The target is the ECF RNA polymerase sigma factor SigG from Bacteroidota.

Target sequence: MSKLEETFLGALEQNQQRLIRICSVYAKDAEDRKDLFQEVLVTIWQSMPSFQGKSSIGTWMYRITLNVCLGLQSRATKHRSRFIHMDSEAIGNIGGGDRVPEPHPRLDGLRSCIDKLNDADKAIIMLYLEELPYKDISDITGLSENNVAVKVMRIKTRLFNCLK

Starting minibinder sequence: DELDEEIKDLAEAAIDEVEKLEEQGKYSEEEIQRWQLIAIDFFLRAFALYGLSEEEKEEIKEEAEEFLEFLREERKKQ

The two are predicted to dock like this:
């Protein structure tokens, strides 16, 4: 096993659950999540020779994962086209009739509200949900820690108002 | 998956209760905003349940239940 493979597998073992959780937020179902995570793994592997150690490997992996999930890769990348496939079909009517529990209308709408955020704000809220310290979010996003805290509050307020 | 649905139900209810408290007009904008931020946080957690352990989900559920109980008690106060 090459040294590069050892480094990749070790970092993956320590970080993969967090990467999977990030993918899960953008995926519409479990199959889509698996496809998205597979794309993340391929992208991380292909980028390993370029890793310069300016950040921890976990932070670097988070950046790649967010870029893949948000489609921030090169404008010409086929990977972006594959993950922009959106099914906007509403699963409205449940045949069943009388006392069927209501779906979660606000929760179904949350994806739409998150999609309205710019890419920087999407990244901030996703890293916040991973419970990363603001210092780490600052390192990943390039914003000051104070800016991260302010943006988290503003994003939450914006999402609440969008969901009303 | 039943646990997932329970957490989603609690998150929806928390937003509803904050809206009712806002409509009462008894609270400062700062207090309402704090409760809005907490309610939306549960909503975001309910959105991102995939990949969490059952124990992590139970913790989220318990926290949401406590918050919802607090909001309902606040609404009953004169």
């Amino acid at each position: 096993m090459s040294k590069l493979e050892e480094t990749f597998l070790g970092a993956l073992e320590q970080n993969q659950q967090r990467l999977i959780r990030i993918c899960s937020v953008y995926a519409k179902d479990a199959e889509d999540r698996k496809d998205l995570f597979q794309e993340v793994l391929v992208t991380i592997w292909q980028s390993m020779p370029s890793f310069q150690g300016k950040s921890s490997i976990g932070t670097w992996m988070y950046r790649i994962t967010l870029n893949v999930c948000l489609g921030l890769q090169s404008r010409a990348t086929k990977h972006r086209s594959r993950f922009i496939h959106m099914d906007s079909e509403a699963i409205g009517n449940i045949g069943g009739g009388d006392r069927v529990p209501e779906p979660h209308p606000r929760l179904d709408g949350l994806r739409s509200c998150i999609d309205k955020l710019n890419d920087a704000d999407k990244a901030i809220i996703m890293l916040y949900l991973e419970e990363l310290p603001y210092k780490d979010i600052s390192d990943i996003t390039g914003l000051s820690e104070n800016n991260v805290a302010v943006k988290v509050m503003r994003i939450k307020t914006r999402l609440f108002n969008c969901l009303k | 998956d039943e646990l997932d649905e329970e957490i989603k139900d609690l998150a929806e209810a928390a937003i509803d209760e904050v809206e009712k408290l806002e409509e009462q007009g008894k609270y400062s904008e700062e207090e309402i905003q704090r409760w809005q931020l907490i309610a939306i946080d549960f909503f975001l957690r309910a959105f991102a349940l995939y990949g969490l352990s059952e124990e992590e989900k139970e913790e989220i559920k318990e926290e949401a239940e406590e918050f919802l109980e607090f909001l309902r008690e606040e609404r009953k106060k004169q």

All structures and outcomes described here are computed predictions, and none rests on a binding measurement.

## Candidate 1

D41->N, in binder helix 2, is predicted to destabilize the complex and is not kept. The aspartate lies against target Y128, hydrogen-bonds to it and forms a salt bridge with target K156. The variant cannot be placed reliably on the target. Asparagine plausibly gives up the charge pairing without adding any surface in return.

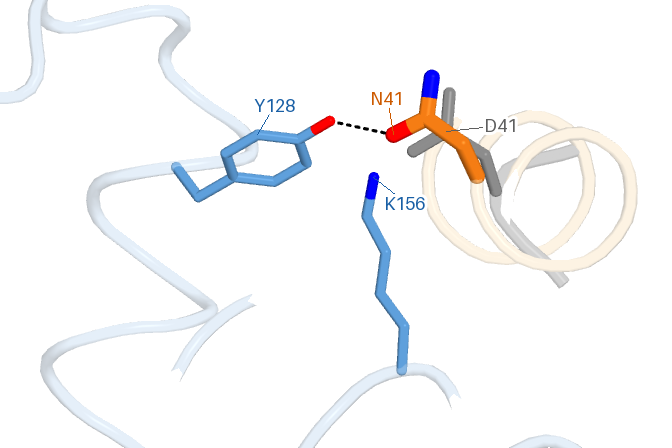
D41->N beside target Y128 and K156, with the old side chain in gray, the new one in orange and target residues in blue. Here and below, any dashes link polar atoms that lie close in one sampled model; the text counts only contacts that most of the models share.

## Candidate 2

By the score, E12->M/L52->E is inferior to the starting design. Binder E12, in helix 1, forms a salt bridge with target R106 and hydrogen-bonds to the backbone of target R106 and L107, polar roles that methionine cannot fill. Binder L52, in the loop, rests against target R21. No dependable bound structure emerges, and the effects of the changes cannot be separated.

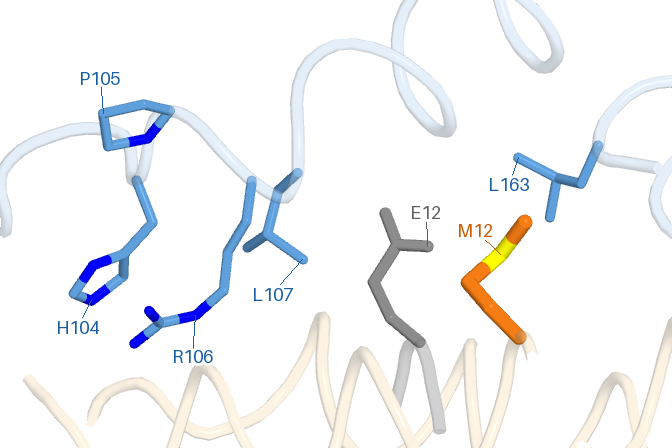
E12->M with target H104, P105, R106, L107 and L163.

## Candidate 3

Q36->F, in helix 2, is predicted to destabilize the complex, so glutamine stays. It contacts target F160, which might seem a natural partner for another ring. The variant's binding mode is uncertain, however, and offers no structural explanation.

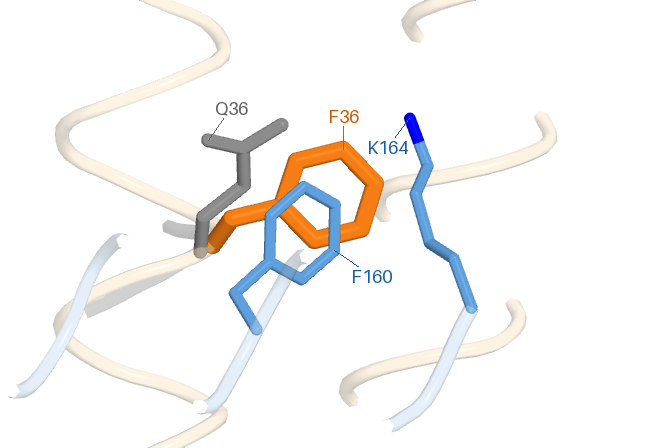
Q36->F near target F160 and K164.

## Candidate 4

L44->I leaves the score essentially unchanged and is not adopted. From helix 2, leucine contacts target L110, I125, L129 and L159, and isoleucine retains all but L110. Elsewhere, binder Y50 gains contact with target I20, while binder E12 loses its salt bridge and backbone hydrogen bond to target R106. This hydrophobic patch appears to tolerate either aliphatic shape.

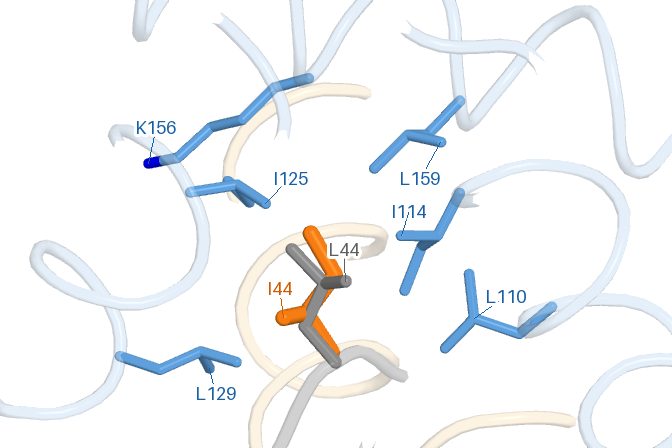
L44->I among target L110, I114, I125, L129, K156 and L159.

## Candidate 5

With F43->Y, the binder is inferior by the score to the starting design. This helix 2 phenylalanine sits among target R106, L107, L110 and L163. The tyrosine variant has no reliable placement, but a hydroxyl would probably be costly to bury in such leucine-rich surroundings.

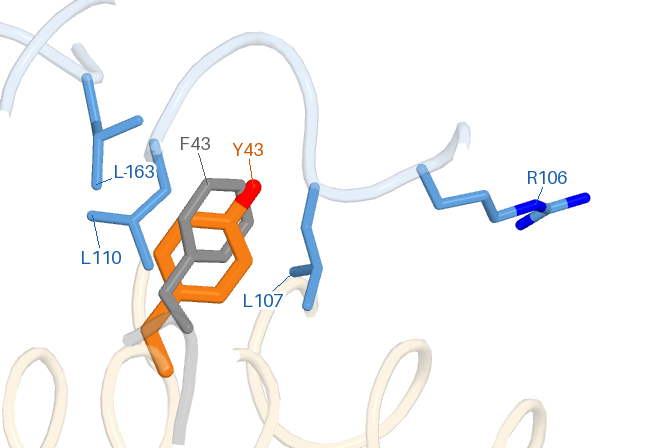
F43->Y with target R106, L107, L110 and L163.

## Candidate 6

D9->S/F47->Q is predicted to destabilize the complex, and the starting sequence remains the best design so far. Binder D9, in helix 1, hydrogen-bonds to target H104, while binder F47, in helix 2, covers target V25, L110, R111 and I114. Serine may be too short for that bond, and glutamine too polar for that largely hydrophobic surface. The bound arrangement is uncertain, and either change could be responsible.

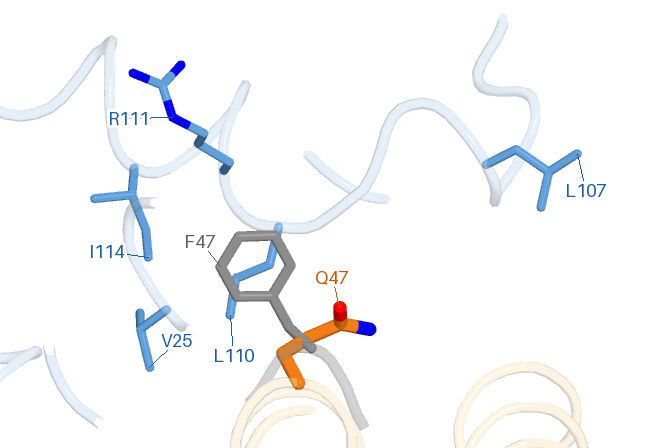
F47->Q with target V25, L107, L110, R111 and I114.

## Candidate 7

A48->F/L52->R, in the binder loop, is predicted to stabilize the complex, and both changes are carried forward. Alanine only grazes target V25 and L129, whereas phenylalanine lies against both and reaches target R21 and M126, apparently filling unused hydrophobic space. Arginine keeps the leucine's contact with target R21, despite their like charges, and adds a hydrogen bond to the backbone of target L129. Since neither change is tested alone, the gain belongs to the pair.

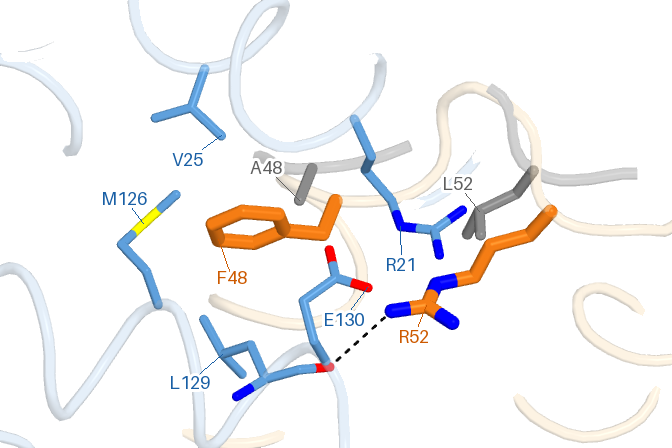
A48->F/L52->R with target R21, V25, M126, L129 and E130.

## Candidate 8

D41->W is superior by the score to the best design so far and is retained. The hydrogen bond to target Y128 and the salt bridge to target K156 give way to packing against target Y128, L129 and E131. Binder L44 loses contact with target L110 and L129, and binder R52 loses its hydrogen bond to the target backbone. The broad indole ring probably repays the lost polar interactions with buried surface, which asparagine could not supply.

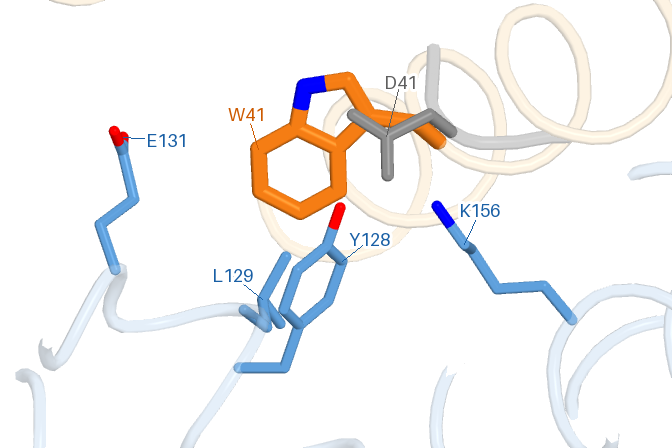
D41->W beside target Y128, L129, E131 and K156.

## Candidate 9

Q36->Y is predicted to destabilize the complex strongly and is dropped. Tyrosine contacts target F160 just as glutamine does, while binder F47 loses touch with target L107. These small differences do not explain so large an effect, although both aromatic residues tried here fare poorly.

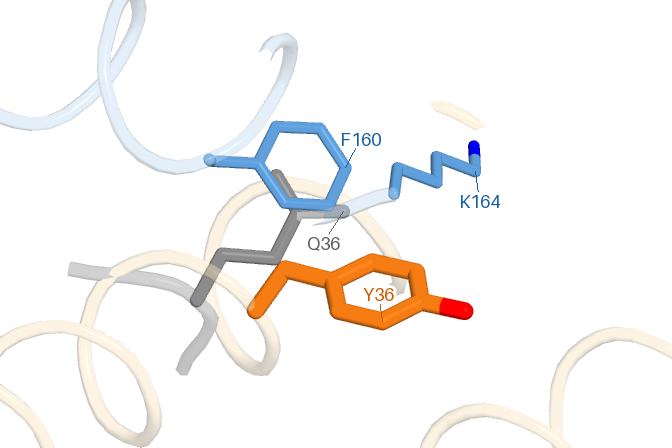
Q36->Y near target F160 and K164.

## Candidate 10

The loop change G51->S is far inferior by the score, and glycine stays. Glycine only brushes target Q17 and R21, whereas serine lies against R21 and hydrogen-bonds to it through both backbone and side chain. Binder E5 also gains a hydrogen bond to target H104, but binder F48 loses contact with target I114. The loop may need a backbone shape that glycine adopts more easily, a cost that the added bonds would not offset.

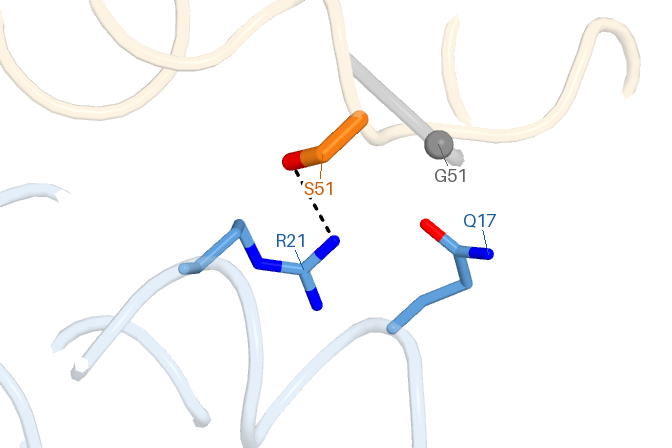
G51->S beside target Q17 and R21.

## Candidate 11

F47->V/Y50->G is predicted to destabilize the complex markedly and is discarded. Valine keeps the contacts with target L107 and L110 but no longer reaches target R111, while glycine preserves the loop's backbone hydrogen bond to target R21. Binder F43 and L44 gain contact with target L110, yet binder E12 loses its hydrogen bonds to the target backbone and binder L37 parts from target M153. Removing both rings may alter how the helices sit, though neither change is isolated.

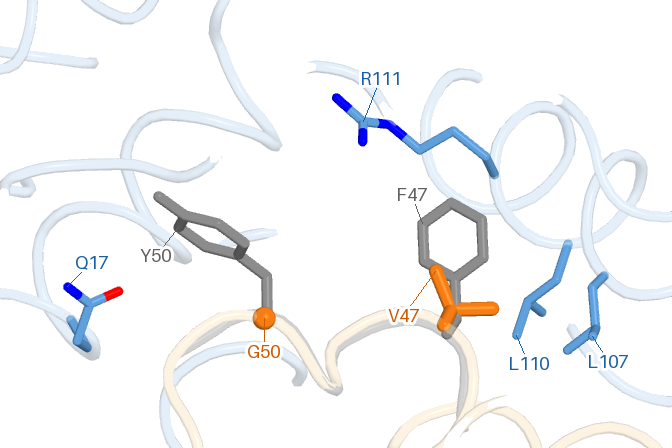
F47->V/Y50->G with target Q17, L107, L110 and R111.

## Candidate 12

Compared with the best design so far, F48->L/R52->P is far inferior by the score. Phenylalanine spans target V25, I114, M126 and L129, whereas leucine meets only target R111 and I114. Proline gives up the contact with target R21 and finds no lasting partner. The binder shifts, gaining contacts with target F160 and L110 but losing the hydrogen bonds from its E12 to the target backbone. A smaller hydrophobic anchor, a stiffer loop or both could account for this.

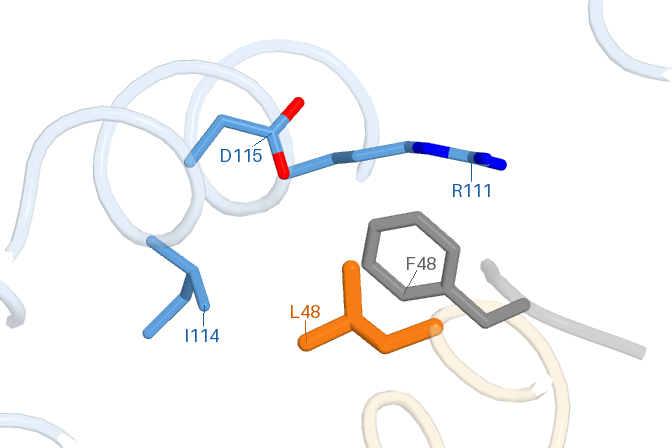
F48->L near target R111, I114 and D115, with the old binder superimposed on the new pose.

## Candidate 13

G51->H/R52->N is predicted to destabilize the complex severely, and neither change is kept. Binder G51 lightly touches target Q17 and R21, and binder R52 leans on that same arginine. The variant yields no trustworthy bound structure. A need for glycine would fit both this result and the serine result, but the asparagine may also contribute.

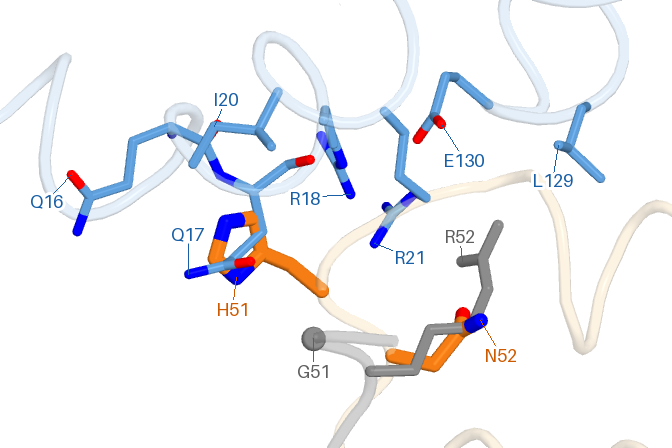
G51->H/R52->N superimposed on the earlier design's pose, near target Q17, R21, L129 and E130.

## Candidate 14

I15->F, in helix 1, is superior by the score and joins the best design so far. Isoleucine contacts target R106 and F160, and phenylalanine keeps both while extending to target L163 and K164. Binder Y50 also gains contact with target I20. The larger ring likely covers more of this patch, where the nonpolar stretches of arginine and lysine flank hydrophobic residues.

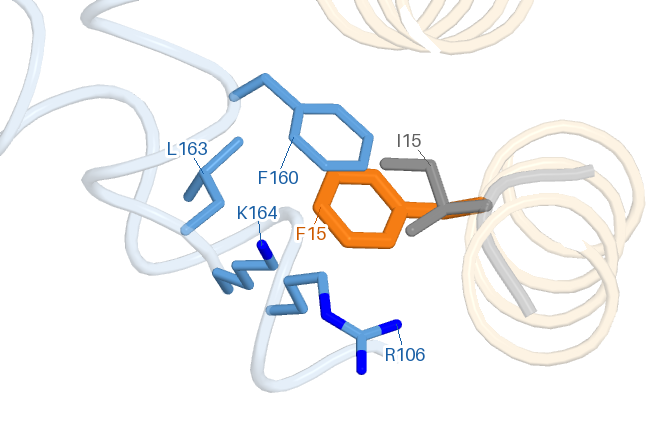
I15->F with target R106, F160, L163 and K164.

## Candidate 15

E19->L/Y50->E is predicted to stabilize the complex further and is carried forward. In helix 1, position 19 trades a salt bridge with target R106 for packing against target F160 and K164. In the loop, position 50 trades contact with target I20 for a salt bridge with target R33, keeping its backbone hydrogen bond to target R21. Binder E12 gains contact with target L107 but loses its salt bridge to target R106. Each new side chain seems suited to its neighbors, but their separate contributions are unknown.

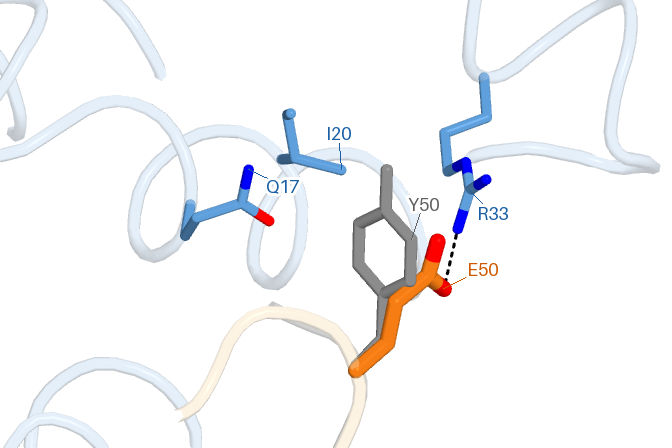
Y50->E with target Q17, I20 and R33.

## Candidate 16

E56->R, in helix 3, is about level by the score with the best design so far and is not adopted. Glutamate has no persistent target contact, whereas arginine forms a salt bridge with target E131, and binder R52 gains another with target E130. Such pairs may yield little because their attraction is offset by the cost of shedding water.

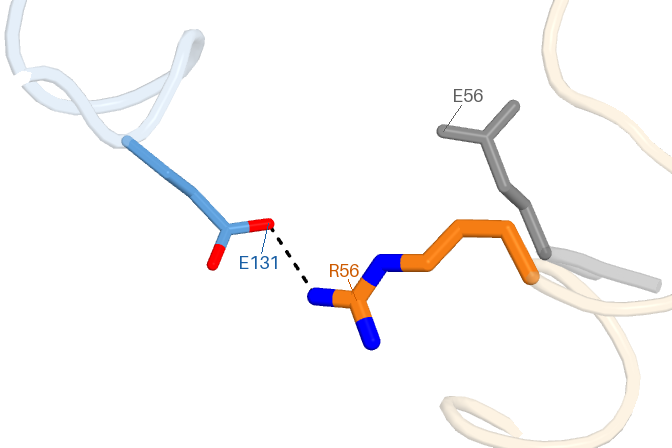
E56->R beside target E131.

## Final design and target preferences

The best design overall carries I15->F/E19->L/D41->W/A48->F/Y50->E/L52->R. It is far superior by the score to the starting design, and its interface is predicted with confidence.

Final sequence: DELDEEIKDLAEAAFDEVLKLEEQGKYSEEEIQRWQLIAIWFFLRAFFLEGRSEEEKEEIKEEAEEFLEFLREERKKQ

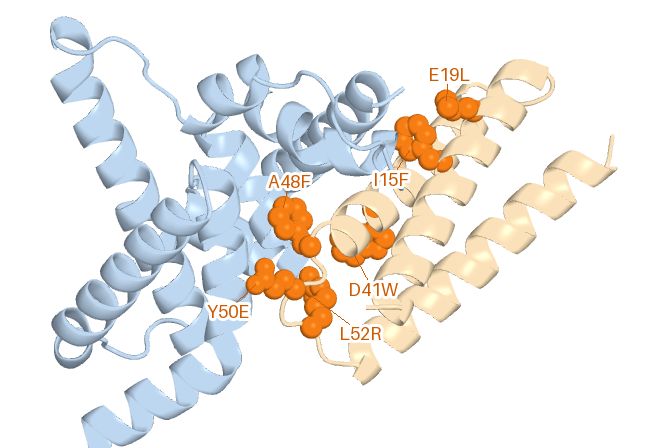
The whole final complex, with the target in pale blue, the binder in pale orange and the side chains that differ from the start as orange spheres.

The predictions favor large hydrophobic side chains at particular sites. Binder F15 and L19 cover the region around target F160 and K164, binder W41 lies against target Y128 and L129, and binder F48 spans target V25, I114 and M126. Binder F43 and F47 engage the leucine-rich surface around target L107, while binder position 44 accepts leucine or isoleucine.

Around this core, the favored design places acidic residues: binder D9 at target H104, E12 at the backbone of target R106 and L107, D16 at target R106, E22 at target K164 and E50 at target R33. The evidence for binder positions 9, 12, 19, 47, 48, 50 and 52 comes from paired changes, and positions 16 and 22 are untested.

On the binder, the predictions disfavor phenylalanine or tyrosine at 36, asparagine at 41, a ring hydroxyl at 43 and replacement of G51. Less certainly, they also disfavor smaller side chains at 47 and 48. Added hydrogen bonds or salt bridges do not by themselves ensure a more stable predicted complex.